A histidine on a helix of the target, a nitroreductase, lies alongside valine and isoleucine side chains, with charged residues on a nearby strand. The binder is a nanobody. All structures and binding outcomes here come from computation, and none from measurement.

Target sequence: MSGRSSGPPRVIVKATEPVARALAGRRWFPLWAVIHHRGRRSGTAYATPVALVPTVNPHEIVIGLPWGVQTNWAHNVIAAGGATLRWKGRDQPVVAPRIVEAAEAATLARPAFRPIVRRMPAAIVLERA

Starting nanobody: QVQLQESGGGLVQAGGSLTLSCAVSGLIDSIGGVGWFRQAPGKEREFVAAIIVRLDFTYYTDSVKGRFTISRDNAKNTVFLQMNSLKPEDTAVYYCAAHRRGRYWRPNAPENYDYWGQGTQVTVSS

Predicted structure:
């Protein structure tokens, strides 16, 4: 009997690393959002779960890239110059996307989350429109 | 403290290929991004491609997507621009430029680059 694989992409982070432990200890702090983007060649609309990093400035949006900069949705967002971010049931247009190294992303993060951010390969920074 | 030297320019027929190199020397660890710009006679310098060195993340202007590839050689501190399917419109002086780590950077903004090479001529004949 073979398993089924269908439906939209999903992100499930279940790890023994210090980052996963810190997130589990803050489960009242829902960090999951959905970024809506379009494929550059196909134009197909996608909705991808992403992990938000709480920031000091609420108009700055930081999303970690735990799988690195080869992430397709990040390329789509850069190419489009923006996206729509759905968080807690609200849609927020976001603009001015840029890829940053973890150290820069950490300076934008709330202090409690800086160690988690520093361990990521990269992040994408956006601004609320 | 950072020096950039372009090489690899020349004359090539339309449809041909050419590889430009940008050798980076000096305080290399201070560099976050390297970009290629080009300037045709009578025109402003325009963005071609850029790379975030430590992340290998790349940006391209629309007119070169699919034809040009920016990359780097970890061992030699060299950034490359592979140019395929060249057109007469690609004729220009090509400059490499470098941006300091940790500073605000838009890859397509020349004013965000701290160091510039002297340029190498690329000529694409019909």
């Amino acid at each position: 009997m073979s398993g089924r694989s269908s439906g939209p992409p999903r992100v499930i982070v279940k790890a023994t690393e210090p980052v996963a432990r810190a997130l589990a200890g803050r489960r009242w702090f829902p960090l999951w959002a959905v970024i809506h983007h379009r494929g550059r060649r196909s134009g197909t609309a996608y909705a991808t779960p992403v992990a938000l990093v709480p920031t000091v400035n609420p108009h700055e949006i930081v999303i970690g890239l735990p799988w690195g900069v080869q992430t397709n949705w990040a390329h789509n967002v850069i190419a489009a110059g923006g996206a729509t971010l759905r968080w807690k049931g609200r849609d927020q247009p976001v603009v001015a996307p840029r890829i940053v190294e973890a150290a820069e992303a950490a300076t934008l993060a709330r202090p409690a989350f800086r160690p988690i951010v520093r361990r990521m390969p990269a992040a994408i920074v956006l601004e609320r429109a | 403290q950072v020096q950039l030297q372009e090489s690899g320019g020349g004359l090539v027929q339309a449809g041909g290929s050419l590889t430009l190199s940008c050798a980076v020397s000096g305080l290399i660890d201070s560099i976050g991004g390297v970009g290629w710009f080009r300037q045709a006679p009578g025109k402003e310098r325009e963005f071609v491609a850029a790379i975030i060195v430590r992340l290998d993340f790349t940006y391209y202007t629309d007119s070169v997507k699919g034809r040009f590839t920016i990359s780097r050689d970890n061992a030699k501190n060299t950034v490359f621009l592979q140019m395929n399917s060249l057109k007469p419109e690609d004729t220009a002086v090509y400059y490499c430029a470098a941006h300091r780590r940790g500073r605000y950077w838009r890859p397509n903004a020349p004013e965000n680059y701290d160091y510039w090479g002297q340029g190498t001529q690329v000529t694409v004949s019909s």

Numbering runs sequentially along each chain, without an antibody scheme, and mutations are always in the binder. At the start, CDR2 supplies most of the packing: Phe57 rests against that histidine, the target's His75, with Ile52, Arg54, Leu55 and Tyr59 also at the interface. From CDR3, Arg101 forms a salt bridge with the target's Glu101, and Tyr104 lies against the target's Arg98. Each variant is compared with the parent sequence, the best design up to that point.

The first variant combines arginine 54 to threonine, tyrosine 59 to isoleucine and arginine 101 to phenylalanine. Predicted affinity decreases sharply, and no reliable pose emerges. Both arginines touch the target's Glu101 in the parent, so losing positive charge around this acid is a plausible cause. Tyr59's packing on the target's Ile78 may also matter.

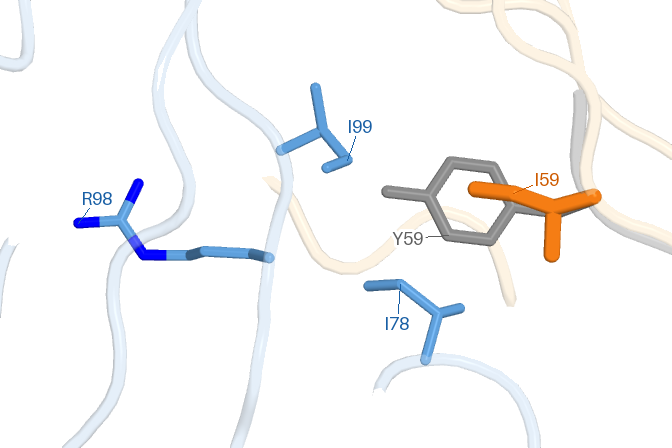
Tyrosine 59 to isoleucine, overlaid on the parent's pose, with the old side chain gray, the new one orange and the target's Ile78, Arg98 and Ile99 blue. Throughout, dashed lines are the polar contacts of just the one model drawn; only those that persist from model to model count as bonds in the text.

With tyrosine 59 to aspartate alone, predicted affinity decreases. The parent's ring packs against the target's Ile78, while the variant's placement is uncertain. A short, charged side chain is probably a poor partner for that hydrocarbon surface.

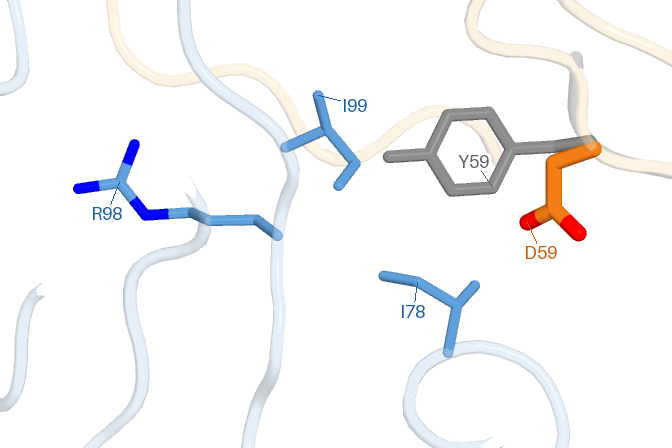
Tyrosine 59 to aspartate, overlaid on the parent's pose near the target's Ile78, Arg98 and Ile99.

Changing phenylalanine 57 to threonine brings a large decrease in predicted affinity. Phe57 spans the target's Val69, His75, Ile78 and Ile99. Threonine is likely too small and polar to cover this patch, and the binder no longer settles convincingly.

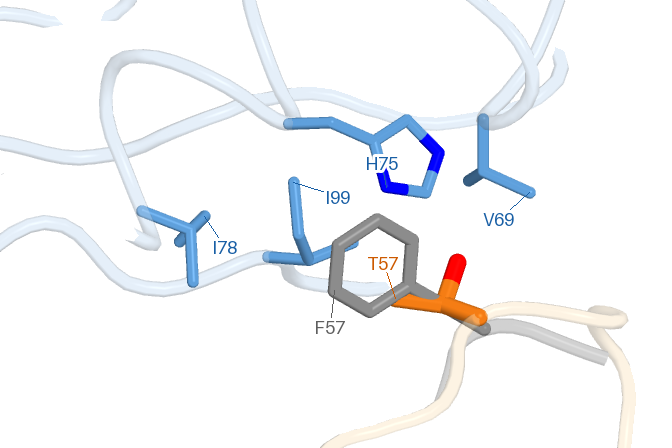
Phenylalanine 57 to threonine, overlaid on the parent's pose near the target's Val69, His75, Ile78 and Ile99.

For arginine 54 to tyrosine, predicted affinity decreases steeply. Arg54 packs on the target's Glu101, and the variant has no dependable pose. Although the parent shows no salt bridge here, a flexible, positive side chain may suit the acid better than a neutral ring.

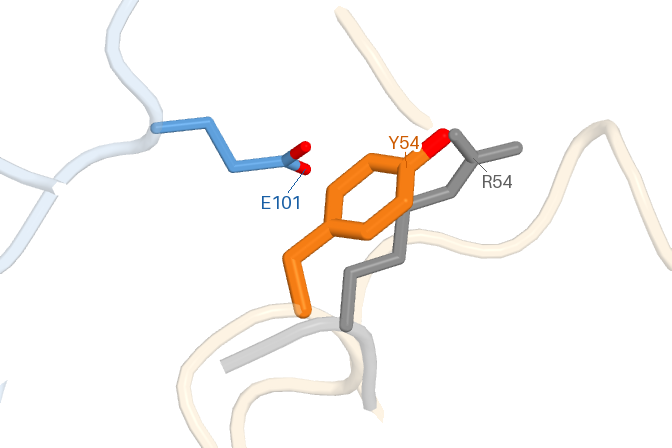
Arginine 54 to tyrosine, overlaid on the parent's pose beside the target's Glu101.

Together, leucine 55 to isoleucine, phenylalanine 57 to asparagine and tyrosine 59 to threonine decrease predicted affinity greatly. The original residues cover the target's Val69, Glu101, Ala122, His75, Ile78 and Ile99. Replacing both rings with small polar groups presumably strips away much of that packing, though the pose is too uncertain to show it.

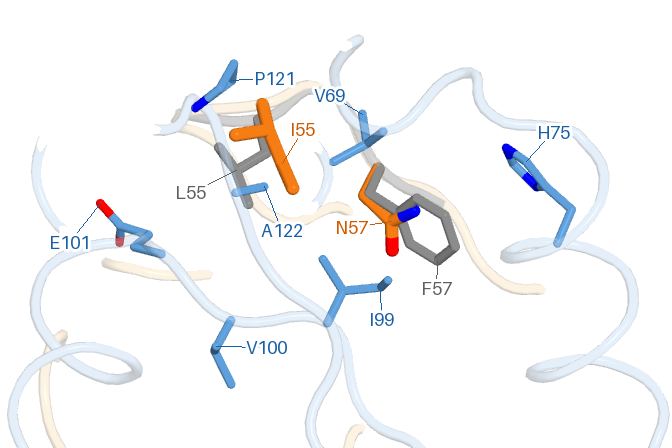
Phenylalanine 57 to asparagine and leucine 55 to isoleucine, overlaid on the parent's pose near the target's Val69, His75, Ile99 and Ala122.

The next variant carries phenylalanine 57 to leucine, tyrosine 59 to leucine and tyrosine 104 to arginine. Predicted affinity again decreases sharply, with no trustworthy pose. The leucines are nonpolar but smaller than the rings they replace, and Arg104 puts a positive charge where tyrosine lay against the target's Arg98. Poorer packing and repulsion are both possible.

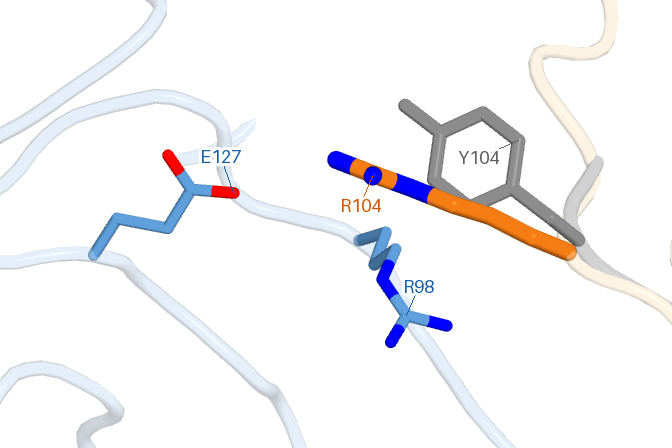
Tyrosine 104 to arginine, overlaid on the parent's pose near the target's Arg98 and Glu127.

Pairing glycine 33 to glutamate with proline 107 to glutamine gives a large increase in predicted affinity. Neither original residue touches the target steadily, nor does Gln107, but Glu33 in CDR1 forms a salt bridge with the target's Arg98. Leu55 and Tyr104 gain packing on the target's Val100, and Gly102 gains a backbone hydrogen bond to the target's Glu104. Meanwhile Ile52 loses its packing on the target's Ile99, and Phe57 on the target's Ile78. The new charge pair and an altered CDR3 shape could both contribute, and both mutations enter the parent sequence.

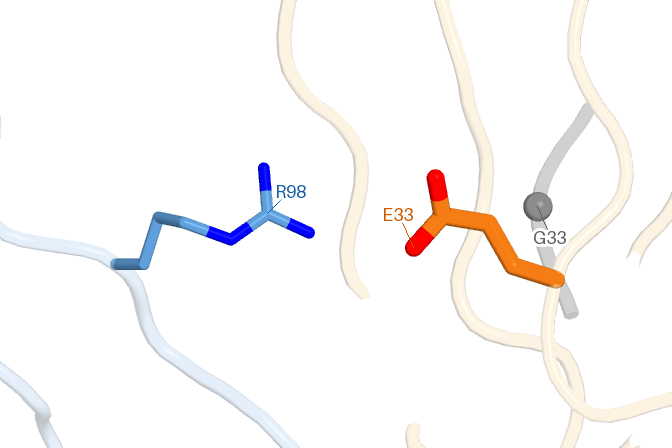
Glycine 33 to glutamate, with the target's Arg98.

With histidine 99 to arginine, predicted affinity increases. His99 only grazes Glu104 on a target helix, whereas arginine, longer and reliably positive, forms a salt bridge with it. That pairing is the likely reason, and the mutation is kept.

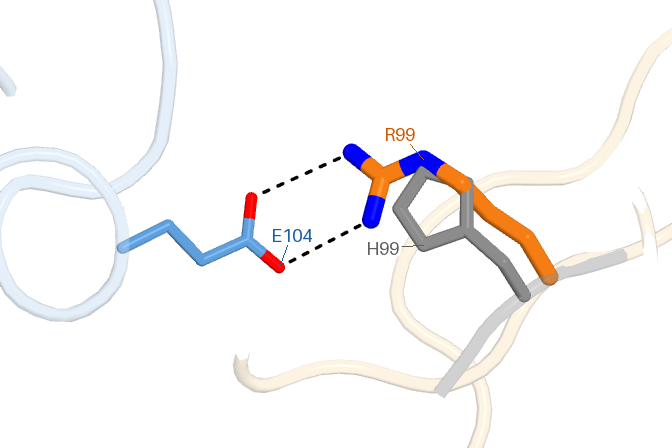
Histidine 99 to arginine, with the target's Glu104.

Reverting arginine 99 to histidine and glutamine 107 to proline decreases predicted affinity greatly. The salt bridge to the target's Glu104 disappears. Pro107 and Tyr59 now pack on the target's Arg98, while Tyr104 loses its packing there and Trp105 its backbone hydrogen bond. The drop exceeds the earlier gain from Arg99, suggesting that proline also costs something, perhaps by constraining CDR3.

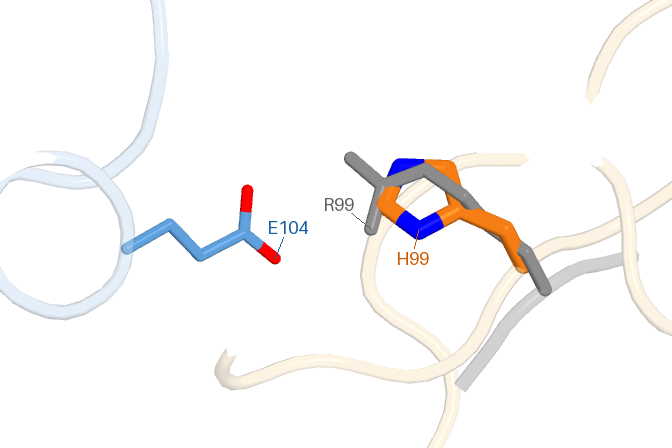
Arginine 99 to histidine, with the target's Glu104.

Leucine 55 to threonine comes with arginine 103 to tyrosine, and predicted affinity decreases steeply. In the parent, Leu55 nestles among the target's Val69, Val100, Glu101 and Ala122, while Arg103 just brushes the target's Glu104. No reliable pose remains, so lost nonpolar bulk and lost charge are both candidate causes.

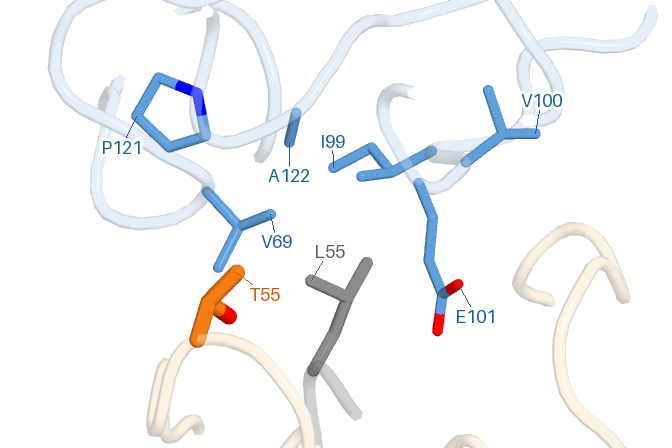
Leucine 55 to threonine, with the target's Val69, Val100, Glu101 and Ala122.

A large decrease in predicted affinity follows phenylalanine 57 to methionine, glycine 102 to arginine and arginine 106 to lysine. The parent's Gly102 makes a backbone hydrogen bond to the target's Glu104, and Arg106 packs and forms a salt bridge with the target's Glu127. A bulky replacement for glycine could crowd the loop, and lysine lacks arginine's broad charged head, but the variant's pose is unresolved.

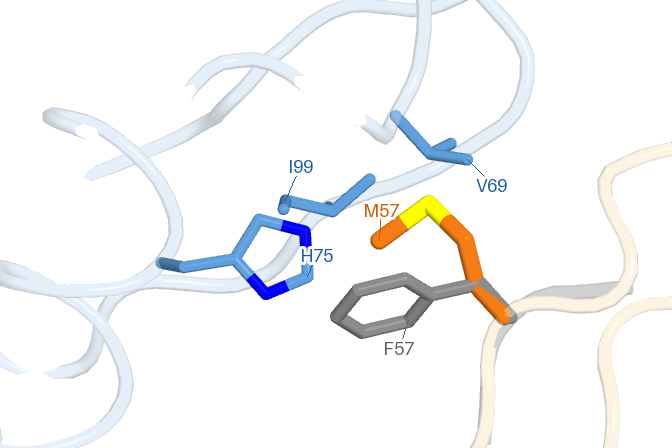
Phenylalanine 57 to methionine, overlaid on the parent's pose near the target's Val69, His75 and Ile99.

When phenylalanine 57 to methionine is instead paired with tryptophan 105 to glutamine, predicted affinity holds roughly steady. Methionine, long and nonpolar, keeps the packing on the target's Val69, His75 and Ile99, which points to positions 102 or 106 in the previous decrease. Gln105 loses the backbone hydrogen bond to the target's Arg98, and Leu55 leaves the target's Ala122. New packing by Ile52 on the target's Val100 and Tyr59 on the target's Arg98 may compensate. The parent sequence stays unchanged.

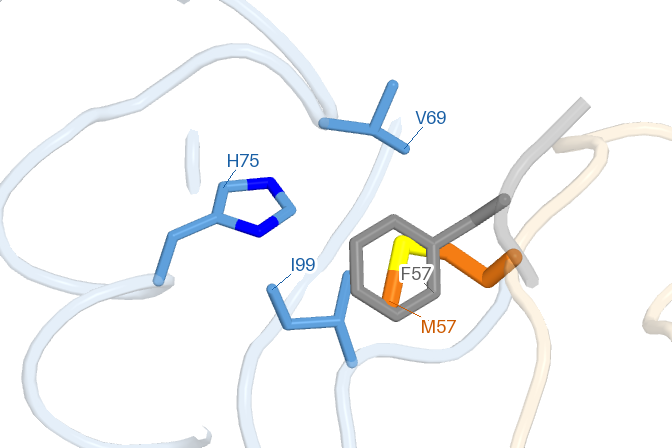
Phenylalanine 57 to methionine, with the target's Val69, His75 and Ile99.

Phenylalanine 57 to glutamate decreases predicted affinity sharply and leaves the placement uncertain. Glutamate approaches methionine in length, but burying its charge against the target's Val69 and Ile99 is probably costly, even with the target's His75 nearby.

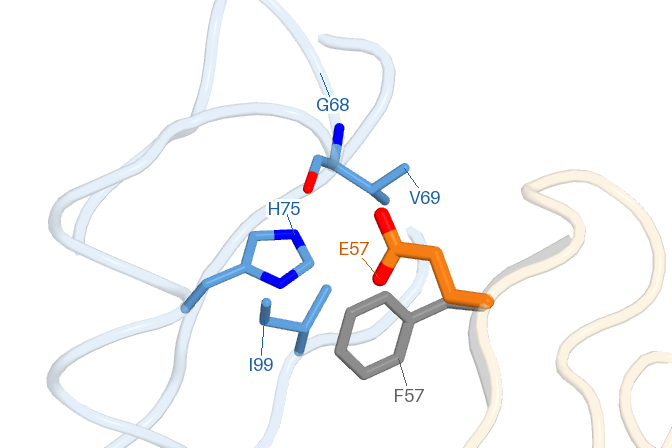
Phenylalanine 57 to glutamate, overlaid on the parent's pose near the target's Gly68, Val69, His75 and Ile99.

With glycine 32 to histidine, leucine 55 to isoleucine and asparagine 108 to glutamate, the decrease in predicted affinity is large. Gly32 barely reaches the target's Glu101, Leu55 packs around the target's Val100, and Asn108 hydrogen-bonds to the target's Arg98. Added bulk, different branching or the loss of that bond could each be responsible, and without a dependable pose they cannot be told apart.

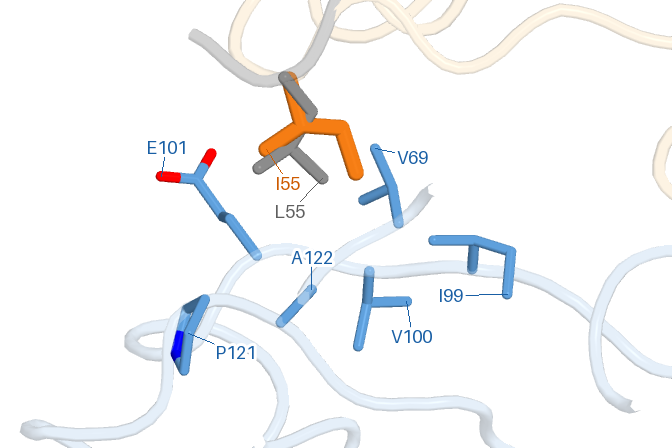
Leucine 55 to isoleucine, with the target's Val69, Val100, Glu101 and Ala122.

Predicted affinity increases when threonine 58 to proline, tryptophan 105 to tyrosine and aspartate 114 to lysine are combined. Tyr105 retains the backbone hydrogen bond to the target's Arg98, and positions 58 and 114 make no steady contact before or after. The contacts do not explain the gain. All three mutations join the parent sequence.

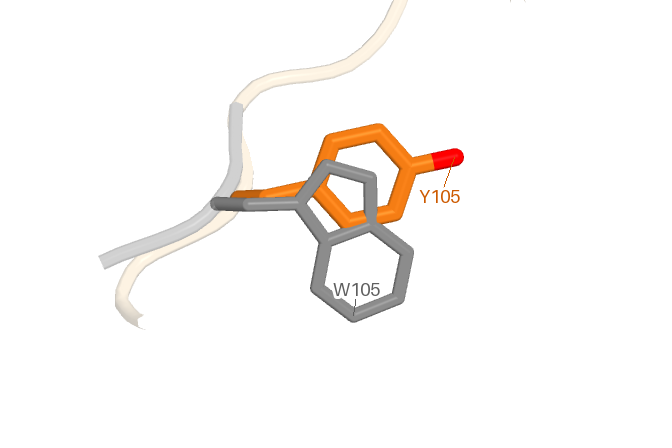
Tryptophan 105 to tyrosine, with no target residue close enough to be drawn.

Glutamate 33 to leucine, arginine 103 to isoleucine and asparagine 108 to serine together decrease predicted affinity greatly. Glu33's contact with the target's Arg98, by now slight, vanishes, as does Asn108's hydrogen bond to it. Ile103 only skims the target's Glu104 and Thr107. Tyr59 gains packing on the target's Arg98 and Ile99 and a hydrogen bond to the latter's backbone, but this apparently cannot replace the lost polar and charged groups.

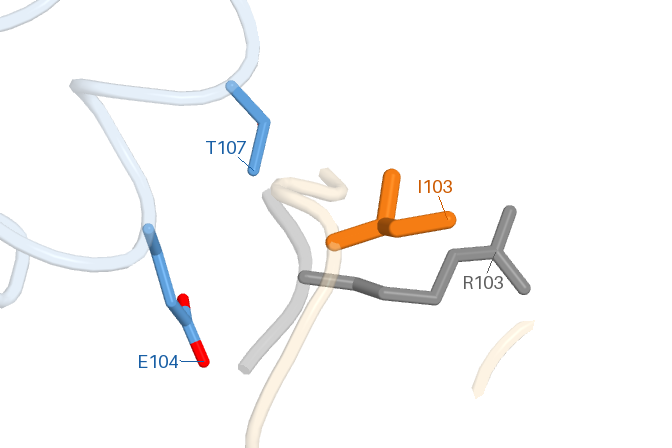
Arginine 103 to isoleucine, with the target's Glu104 and Thr107.

For arginine 54 to serine, leucine 55 to tyrosine and tyrosine 105 to phenylalanine, predicted affinity decreases steeply, with no convincing pose. Serine gives up Arg54's reach and charge beside the target's Glu101, and tyrosine may overfill Leu55's niche. Position 105 bonds to the target's Arg98 through its backbone, making its lost hydroxyl a less obvious cause.

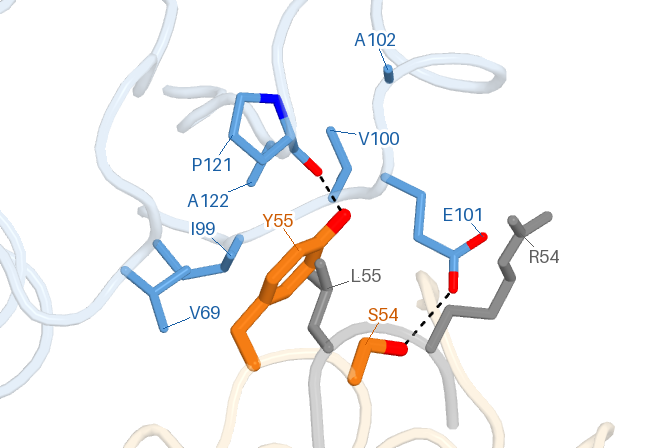
Leucine 55 to tyrosine and arginine 54 to serine, overlaid on the parent's pose near the target's Val69, Val100, Glu101 and Ala122.

Isoleucine 52 to valine, valine 53 to leucine and arginine 100 to glutamate leave predicted affinity about the same. Val52 still brushes the target's Ile99 and Glu101, though no longer the target's Val100, and position 53 has no steady contact. Position 100 grazes the target's Glu104 with either charge. Glu33 regains its salt bridge to the target's Arg98, and Tyr59 hydrogen-bonds to the backbone of the target's Ile99, perhaps offsetting any cost. These mutations are not kept.

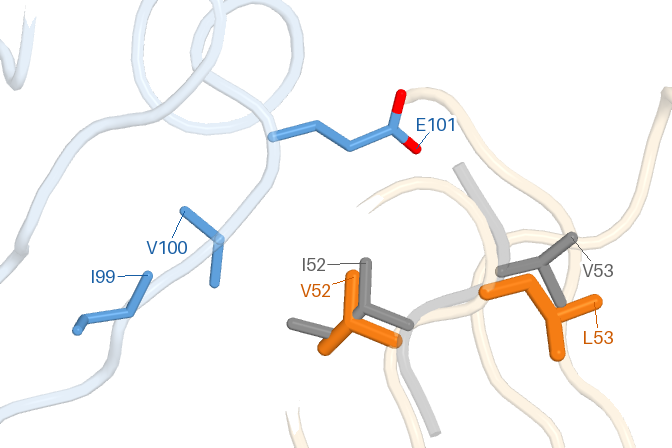
Isoleucine 52 to valine and valine 53 to leucine, with the target's Ile99, Val100 and Glu101.

The best design overall carries Glu33, Pro58, Arg99, Tyr105, Gln107 and Lys114. Its predicted affinity is far above that of the start, and its interface is modelled with confidence.

Final sequence: QVQLQESGGGLVQAGGSLTLSCAVSGLIDSIGEVGWFRQAPGKEREFVAAIIVRLDFPYYTDSVKGRFTISRDNAKNTVFLQMNSLKPEDTAVYYCAARRRGRYYRQNAPENYKYWGQGTQVTVSS

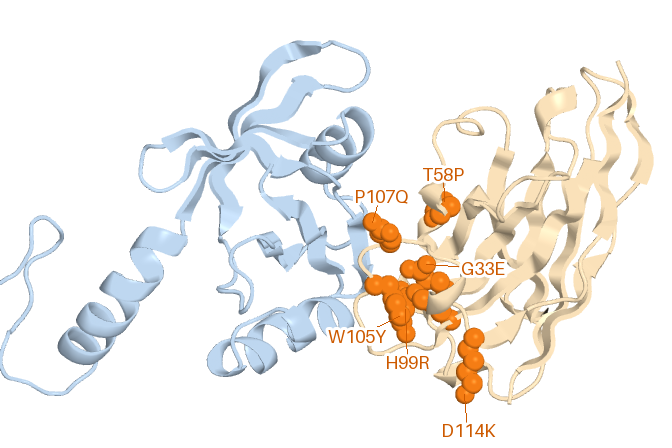
The final complex, with the target pale blue, the binder pale orange and the side chains that differ from the start as orange spheres.

Against this target, the predictions favor nonpolar packing in CDR2 flanked by complementary charges. Binder position 57 needs a large nonpolar side chain for the target's Val69, His75 and Ile99: phenylalanine, or possibly methionine. Leucine suits position 55, although it is never mutated alone. The target's acids are met by binder arginines, at 54 and 101 for Glu101, at 99 for Glu104 and at 106 for Glu127, with single mutations supporting 54 and 99.

In CDR3, the favored design keeps Gly102 for its backbone bond and Tyr104 to pack on the target's Arg98, Val100, Leu108 and Val125. That target arginine also engages the binder's Tyr105 backbone, Asn108 and, less consistently, Glu33. The predictions argue against small polar or charged residues at binder position 57, aspartate at 59, removing the arginines that face the target's Glu101 and, more tentatively, proline at 107.